# Fitting a nanobody to a helical face of a Nif11 domain

A helical surface poses a mixed chemical problem: nonpolar side chains that favor burial lie beside charged and polar groups that need partners once water is displaced. Here that surface belonged to a Nif11 domain-containing protein from Synechococcales, and the binder was a nanobody (VHH).

Target sequence: MDNHSQGNEDNLLIDRIHALSMALRSSPNLASMVRSSTNPQQIVDIAQSLNIEISIQLLRKFSSQLSAPYWPWENQNSEMRRKFFED

Starting nanobody: QVQLQESGGGLVQAGGSLRLSCAASGRIPSNAVMGWFRQAPGTEREFVAAIIYRGRSTYYADSVKGRFTISIDKAKNTVYLQMNSLKPEDTAVYYCAALVFTSSGEERAYWGQGTQVTVSS

Predicted complex (target, then binder):
């Protein structure tokens, strides 16, 4: 597998989450909904309402790179982040 | 540090068109998201459109889909919003924004001053 292909695929995938981040920066209500989420499907649903397709797997994969204040795991250790994606 | 300056707003009749421009100072990182937002009096700022700088993928609010087009001219460091089939409910101050991301996942947002768009019936 070509490393260029993997890197390009990862960039395309995280770009969707970054589009969501753009929308959240402008909407305190949407940001509050994301911060209050107790499971990843709730975040996926919020993104869908903005026509941004993401999946739980995509969100989990990049969650360690997502440190903005509105993520439910902000300022949390890796165990807390893992628990958010479990159950 | 990115500075954004919007232009192209004005008064237009319903059914008309306008093209907004957002000139950015400095180099925009490839992972940046550029976007347009709008705010009418007494409402919260509303997402309008976004474009990923490196891949040019675009995203639109349902209310403008099919009527508005966001685009980038990288040579001019400028983002555009082409607004067609304008309606009175499109009346708002339109803001350009850039969201950049650090390697640690921190976000930095930059906002323009806004440009007024008024659509008369």
């Amino acid at each position: 597998m070509d490393n260029h292909s993997q890197g390009n695929e990862d960039n395309l995938l995280i770009d969707r989450i970054h589009a969501l981040s753009m929308a959240l920066r402008s909407s305190p209500n949407l940001a509050s909904m994301v911060r209050s989420s107790t499971n990843p499907q709730q975040i996926v649903d919020i993104a869908q309402s903005l026509n941004i397709e993401i999946s739980i797997q995509l969100l989990r994969k990049f969650s360690s790179q997502l440190s903005a204040p509105y993520w439910p795991w902000e300022n949390q250790n890796s165990e807390m982040r893992r628990k958010f994606f479990e159950d | 540090q990115v500075q954004l300056q919007e232009s192209g707003g004005g008064l237009v009749q319903a059914g008309g068109s306008l093209r907004l421009s957002c000139a950015a100072s400095g180099r925009i990182p490839s992972n940046a998201v550029m976007g347009w937002f709008r705010q009418a009096p007494g409402t919260e700022r509303e997402f309008v459109a976004a474009i990923i700088y490196r891949g040019r993928s675009t995203y639109y609010a349902d209310s403008v889909k099919g009527r508005f087009t966001i685009s980038i001219d990288k040579a001019k460091n400028t983002v555009y919003l082409q607004m067609n089939s304008l309606k009175p409910e499109d009346t708002a101050v339109y803001y350009c924004a850039a969201l950049v991301f650090t390697s640690s996942g921190e976000e930095r947002a930059y906002w323009g001053q806004g440009t007024q768009v008024t659509v008369s019936s």

All complexes were computer models, and all binding outcomes were predicted from them rather than measured. Residues are numbered sequentially along each chain, not by an antibody scheme.

## Valine 100 to tyrosine and glycine 105 to histidine

In the binder's CDR3, Val100 had no steady target contact, while the Gly105 backbone hydrogen-bonded to the target's Ser67. The candidate's predicted affinity rose above that of the starting design, and it became the running best.

His105 packed against the target's Gln65 in place of the Ser67 bond, and Tyr100 made no steady contact. In the framework, Trp111 gained the target's Arg25 and Phe37 lost Met22. The added histidine surface may have helped, but the substitutions were not tested separately.

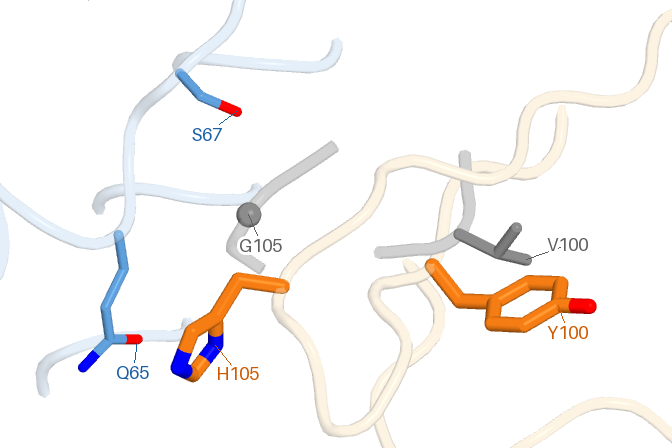
Glycine 105 to histidine and valine 100 to tyrosine near the target's Gln65 and Ser67, with old side chains gray, new ones orange and target residues blue. Only one of the repeated predictions is pictured each time, with dashes for its possible hydrogen bonds; a bond that most other predictions lack is treated as absent in the text.

## Valine 33 to leucine and alanine 109 to threonine

Val33 in CDR1 packed against the target's His18, Ala19 and Met22, while Ala109 in CDR3 grazed Arg25. The pair was judged a large loss for predicted binding.

No reliable pose emerged. Both substitutions added bulk, and leucine may have crowded the helix, though threonine could also have been responsible.

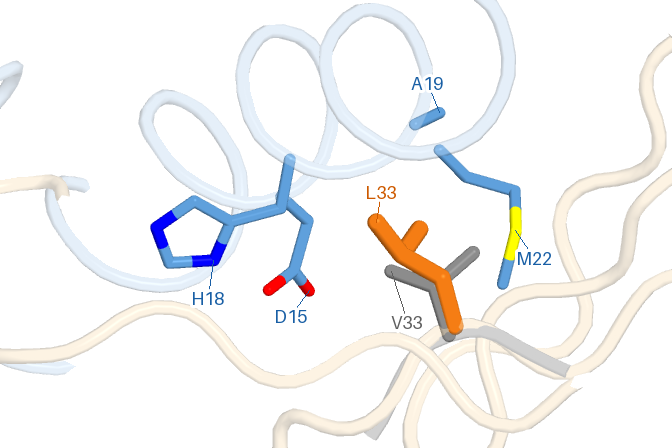
Valine 33 to leucine, laid onto the earlier pose beside the target's His18, Ala19 and Met22.

## Isoleucine 52 to valine and leucine 99 to valine

The binder's Ile52, in CDR2, lay against the target's Asp15 and Ala19, and Leu99 in CDR3 covered Ser21, Met22 and Arg25. Introduced together, the valines were a predicted setback.

Val52 kept only Asp15, and Val99 only Met22. The target's Arg25 gained the binder's Glu107 but lost Trp111. The shorter side chains probably left the helix less well covered.

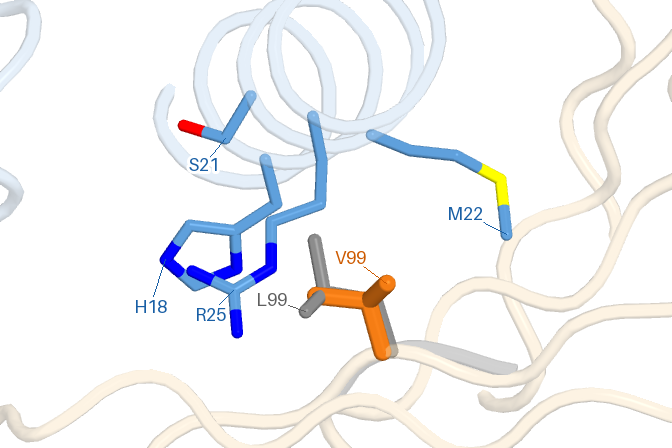
Leucine 99 to valine near the target's Ser21, Met22 and Arg25.

## Glycine 35 to arginine and arginine 54 to asparagine

Gly35 in CDR1 lightly brushed the target's Met22. Arg54 in CDR2 formed a salt bridge with Asp15, packed against Asn11 and hydrogen-bonded to its backbone. With these substitutions, the binder was expected to grip far worse.

Its placement was uncertain. Asparagine lacks the charge for a salt bridge, and arginine at 35 would bring a large charged group toward methionine; either could have been costly.

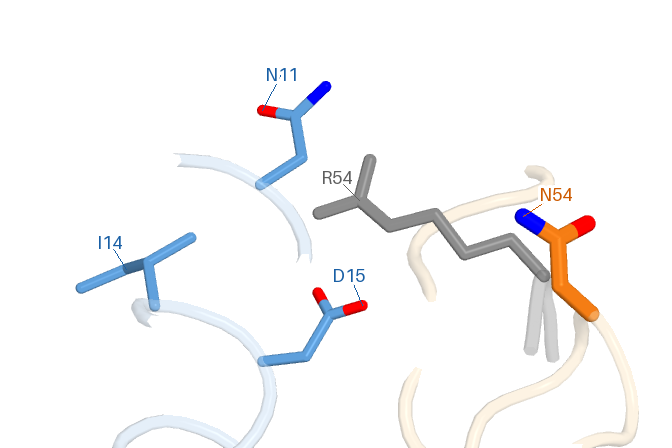
Arginine 54 to asparagine, laid onto the earlier pose near the target's Asn11 and Asp15.

## Alanine 109 to glycine

The binder's Ala109 made only glancing contact with the target's Arg25. Where glycine replaced it, computed affinity climbed. This candidate became the running best, carrying Tyr100 and His105 forward.

Gly109 likewise only grazed Arg25, but the framework contacts shifted. Arg45 hydrogen-bonded to the backbone of the target's Arg25, both Arg45 and Phe47 packed against Ser26, and Trp111 lost Arg25. Removing the methyl group, or freeing the backbone, may have let the framework settle against the end of the helix.

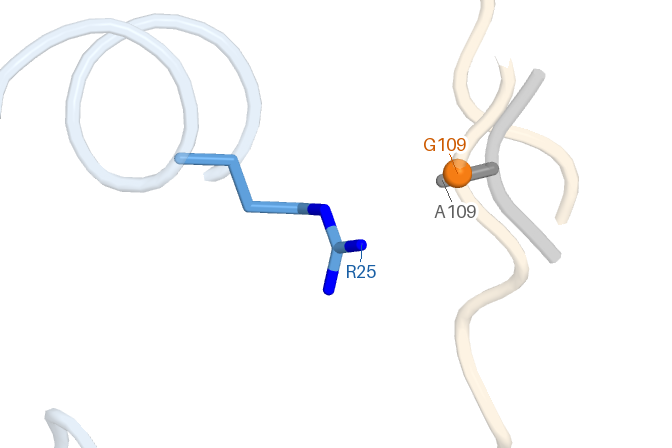
Alanine 109 to glycine beside the target's Arg25.

## Asparagine 31 to proline and tyrosine 59 to tryptophan

Asn31 in CDR1 scarcely reached the target's His18, while Tyr59 in CDR2 rested on the target's Ala19 and Ile52. This candidate's predicted affinity sank far below the running best.

The model gave no dependable complex. Proline might have distorted CDR1, or the wider indole might have fitted poorly in the tyrosine's place.

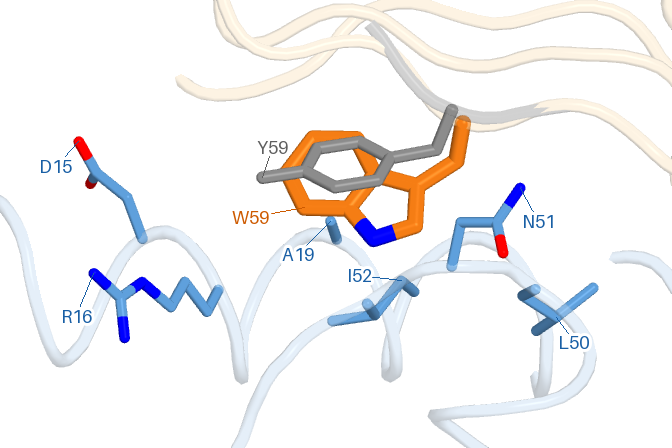
Tyrosine 59 to tryptophan, laid onto the earlier pose near the target's Ala19 and Ile52.

## Phenylalanine 101 to proline

Phe101 in CDR3 packed against the target's His18. The substitution amounted to a large loss for modelled binding.

No convincing pose was found. Proline removes the aromatic ring and also restricts the backbone, so lost packing and a reshaped loop were both plausible causes.

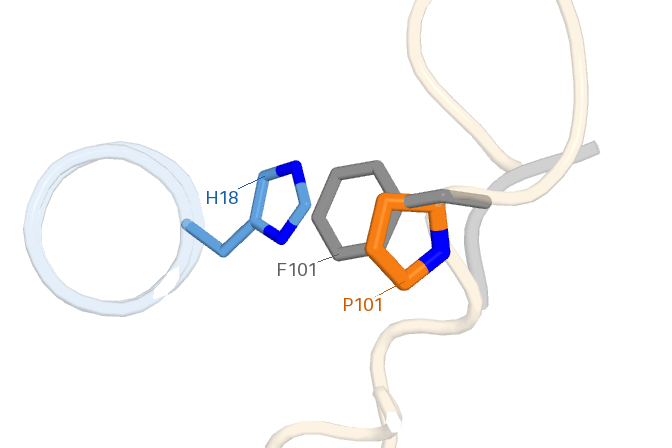
Phenylalanine 101 to proline beside the target's His18.

## Leucine 99 to phenylalanine and histidine 105 to glycine

The binder's Leu99 spanned the target's Ser21, Met22 and Arg25, and His105 now both packed against Gln65 and hydrogen-bonded to it. Introduced into this binder, the pair was a severe predicted setback.

The complex could not be modelled with confidence. Glycine had been compatible with the starting pose, which cast suspicion on the bulky ring at 99 without isolating it.

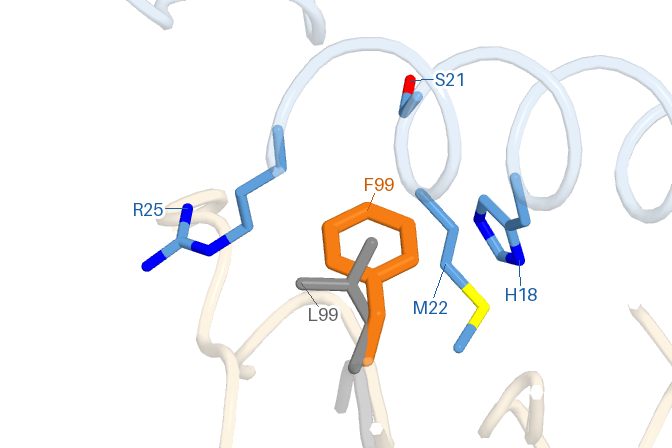
Leucine 99 to phenylalanine near the target's Ser21, Met22 and Arg25.

## Tyrosine 59 to asparagine

The binder's Tyr59 lay across the target's Ala19 and Ile52. With asparagine there, the binder was predicted to hold the target far more weakly.

No trustworthy pose resulted. A short polar amide probably could not replace an aromatic ring on this nonpolar patch. Size alone may not suffice either, since the tryptophan candidate had also fared badly, albeit with a second substitution.

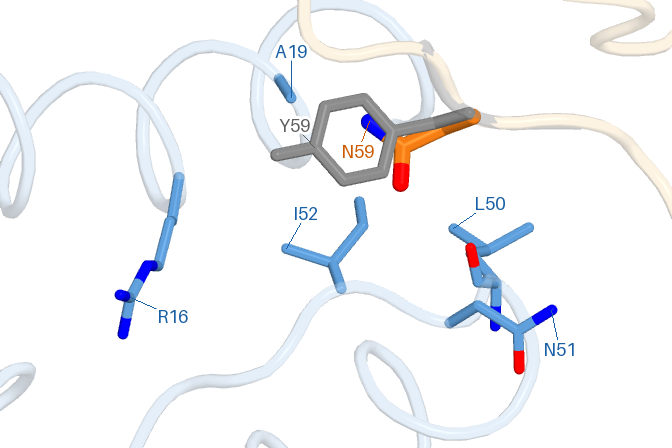
Tyrosine 59 to asparagine, laid onto the earlier pose near the target's Ala19 and Ile52.

## Valine 33 to tyrosine

The binder's Val33 sat against the target's His18 and Met22. Where tyrosine took its place, expected affinity fell steeply.

The binder found no well-defined position. Together with the earlier leucine candidate, this suggested a space too tight for much more than valine.

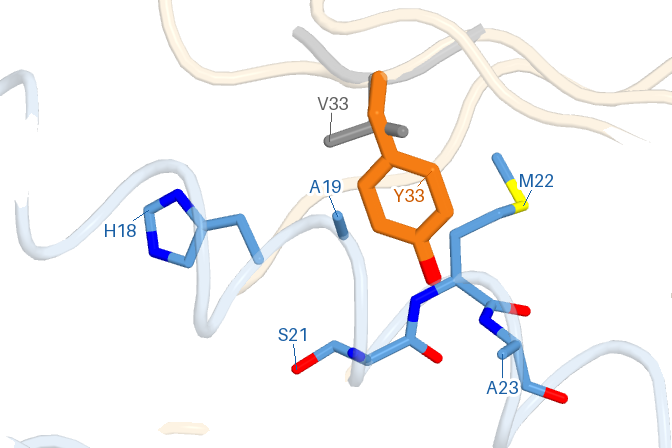
Valine 33 to tyrosine, laid onto the earlier pose against the target's His18 and Met22.

## Phenylalanine 101 to tyrosine

The ring of the binder's Phe101 rested on the target's His18. The tyrosine candidate's predicted affinity stayed about level with the running best, and the substitution was not carried forward.

Tyr101 packed against the same histidine. Unlike proline, tyrosine preserved the ring and ordinary backbone freedom, and its hydroxyl apparently added little.

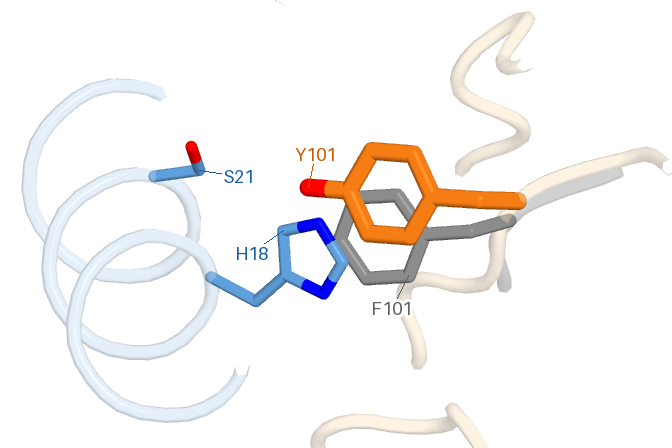
Phenylalanine 101 to tyrosine near the target's His18 and Ser21.

## Glycine 35 to serine and leucine 99 to tyrosine

The binder's Gly35 just reached the target's Met22, which Leu99 covered along with Ser21 and Arg25. These substitutions were computed to be a large loss for binding.

The pose was unresolved. An aromatic ring at 99 may have been too bulky, although serine could also have crowded the methionine.

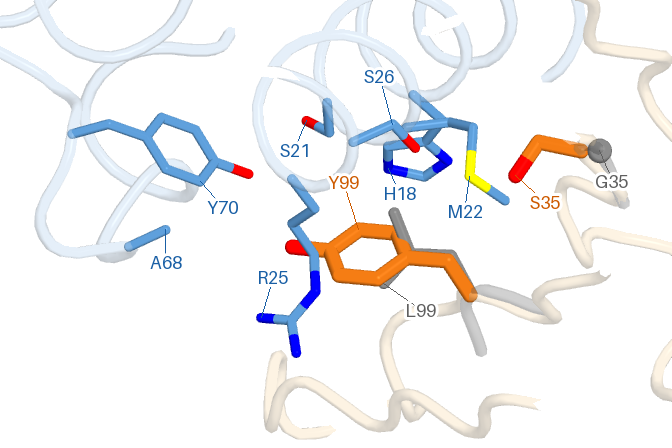
Leucine 99 to tyrosine and glycine 35 to serine, laid onto the earlier pose near the target's Ser21, Met22 and Arg25.

## Arginine 54 to lysine

The binder's Arg54 packed against the target's Asn11 and Asp15, bonding to the backbone of the first and forming a salt bridge with the second. Introduced alone, lysine was a major setback for predicted binding.

Lys54 made no steady target contact, and the binder's Arg45 lost Arg25, Ser26 and Pro28. New contacts from Phe37, Asp62 and His105 to the target's Met22, Asn51 and Ser67, respectively, did not compensate. Positive charge was apparently insufficient: arginine's longer reach and flat guanidinium group probably let it engage Asp15 and the Asn11 backbone at once.

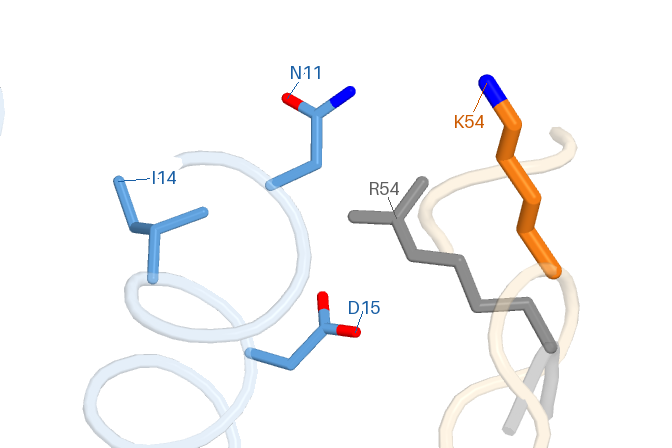
Arginine 54 to lysine near the target's Asn11 and Asp15.

## Leucine 99 to phenylalanine and phenylalanine 101 to glycine

In CDR3, Leu99 lay on the target's Ser21, Met22 and Arg25, and Phe101 on His18. With both replaced, the binder's modelled grip was far worse.

It adopted a different pose, with Phe99 against the target's Asn29 and the Gly101 backbone hydrogen-bonded to the Ser49 backbone and to Asn51. Adding bulk at one position while removing it at the other probably spoiled the original fit.

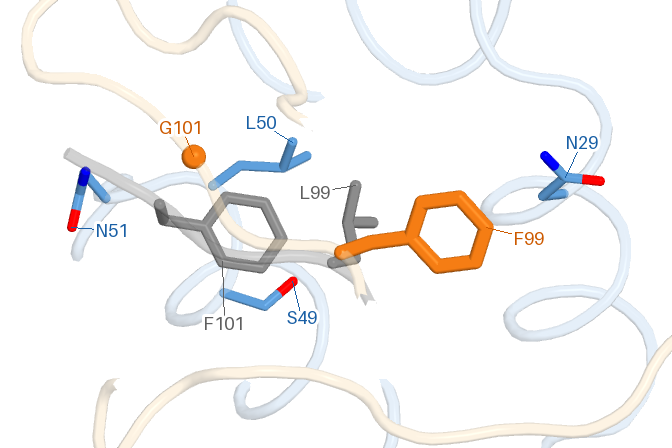
Leucine 99 to phenylalanine and phenylalanine 101 to glycine, with the old binder laid onto the new pose near the target's Asn29, Ser49 and Asn51.

## Glutamate 107 to phenylalanine

Glu107 in CDR3 formed a salt bridge with the target's Arg25, hydrogen-bonded to Tyr70 and packed against Ala68 and Tyr70. Where phenylalanine was substituted, predicted affinity dropped sharply.

No credible pose remained. The ring could supply neither the charge nor the hydrogen bond, and probably fitted the space poorly as well.

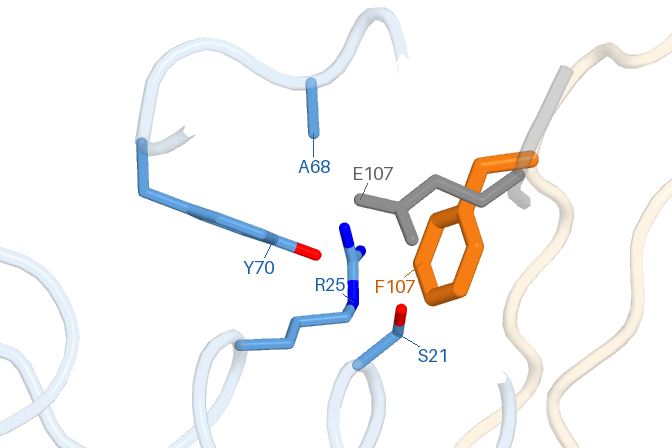
Glutamate 107 to phenylalanine near the target's Arg25, Ala68 and Tyr70.

## Valine 33 to glutamine and arginine 54 to threonine

The binder's Val33 contacted the target's His18 and Met22, while Arg54 engaged Asn11 and Asp15. The candidate's computed affinity fell far below the running best.

No binding arrangement could be trusted. Glutamine put a longer, polar group into a seemingly tight space, and threonine could not form the salt bridge; either might have sufficed.

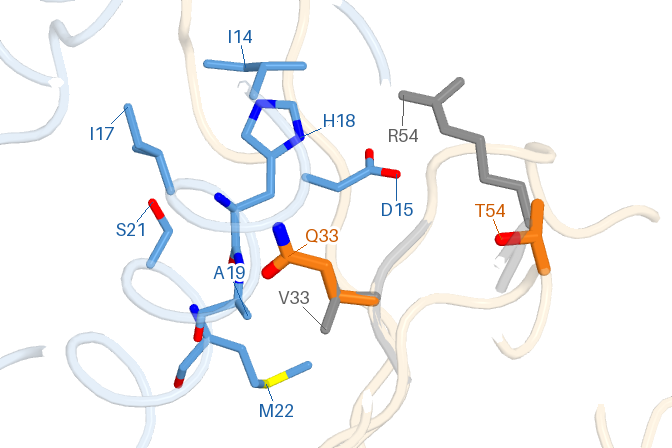
Valine 33 to glutamine and arginine 54 to threonine, laid onto the earlier pose near the target's Asp15, His18 and Met22.

## Histidine 105 to threonine

The binder's His105 packed against the target's Gln65 and hydrogen-bonded to it. The substitution was a loss for predicted binding.

Thr105 kept the packing but traded that bond for one from its backbone to Ser67, as glycine had made. The binder's Arg45 also lost Arg25, Ser26 and Pro28. Histidine's longer reach may have helped hold the binder in an orientation that suited those framework contacts.

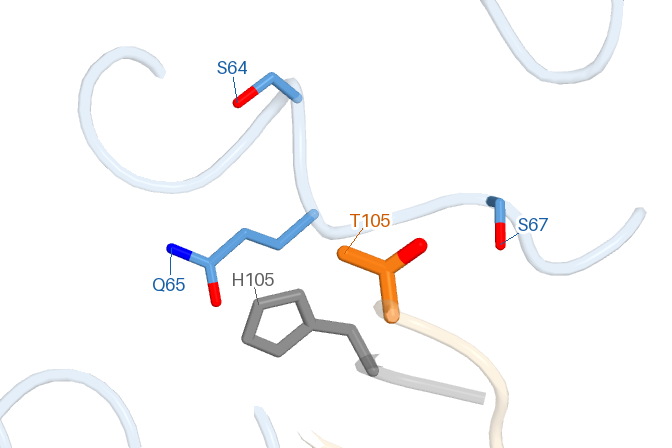
Histidine 105 to threonine near the target's Gln65 and Ser67.

## What this target wants from a binder

The best design combined valine 100 to tyrosine, glycine 105 to histidine and alanine 109 to glycine. Its interface was confidently modelled, and its predicted binding was far better than that of the starting nanobody.

Final sequence: QVQLQESGGGLVQAGGSLRLSCAASGRIPSNAVMGWFRQAPGTEREFVAAIIYRGRSTYYADSVKGRFTISIDKAKNTVYLQMNSLKPEDTAVYYCAALYFTSSHEERGYWGQGTQVTVSS

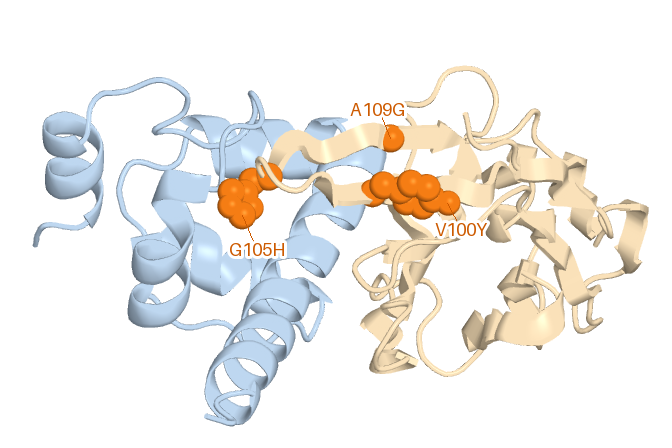
The final complex, with the target pale blue, the binder pale orange and side chains that differ from the start as orange spheres.

The predictions favored closely fitted nonpolar side chains along the target helix: the binder's Val33 against His18 and Met22, Ile52 against Asp15 and Ala19, and Leu99 across Ser21, Met22 and Arg25, although the last two were varied only in paired substitutions. Aromatic rings suited position 59, with tyrosine on the target's Ala19 and Ile52, and position 101, with phenylalanine or tyrosine on His18.

Around that core, they favored specific polar partners: the binder's Arg54 for Asp15 and the Asn11 backbone, Glu107 for Arg25 and Tyr70, and His105 for Gln65. Glycine at 109 was preferred to alanine, seemingly because it let framework Arg45 and Phe47 settle against the target's Ser26.

The predictions argued against tyrosine at 33, asparagine at 59, proline at 101, phenylalanine at 107 and even the conservative lysine at 54. On the weaker evidence of paired substitutions, they also disfavored adding a side chain at 35 or making Leu99 shorter or aromatic.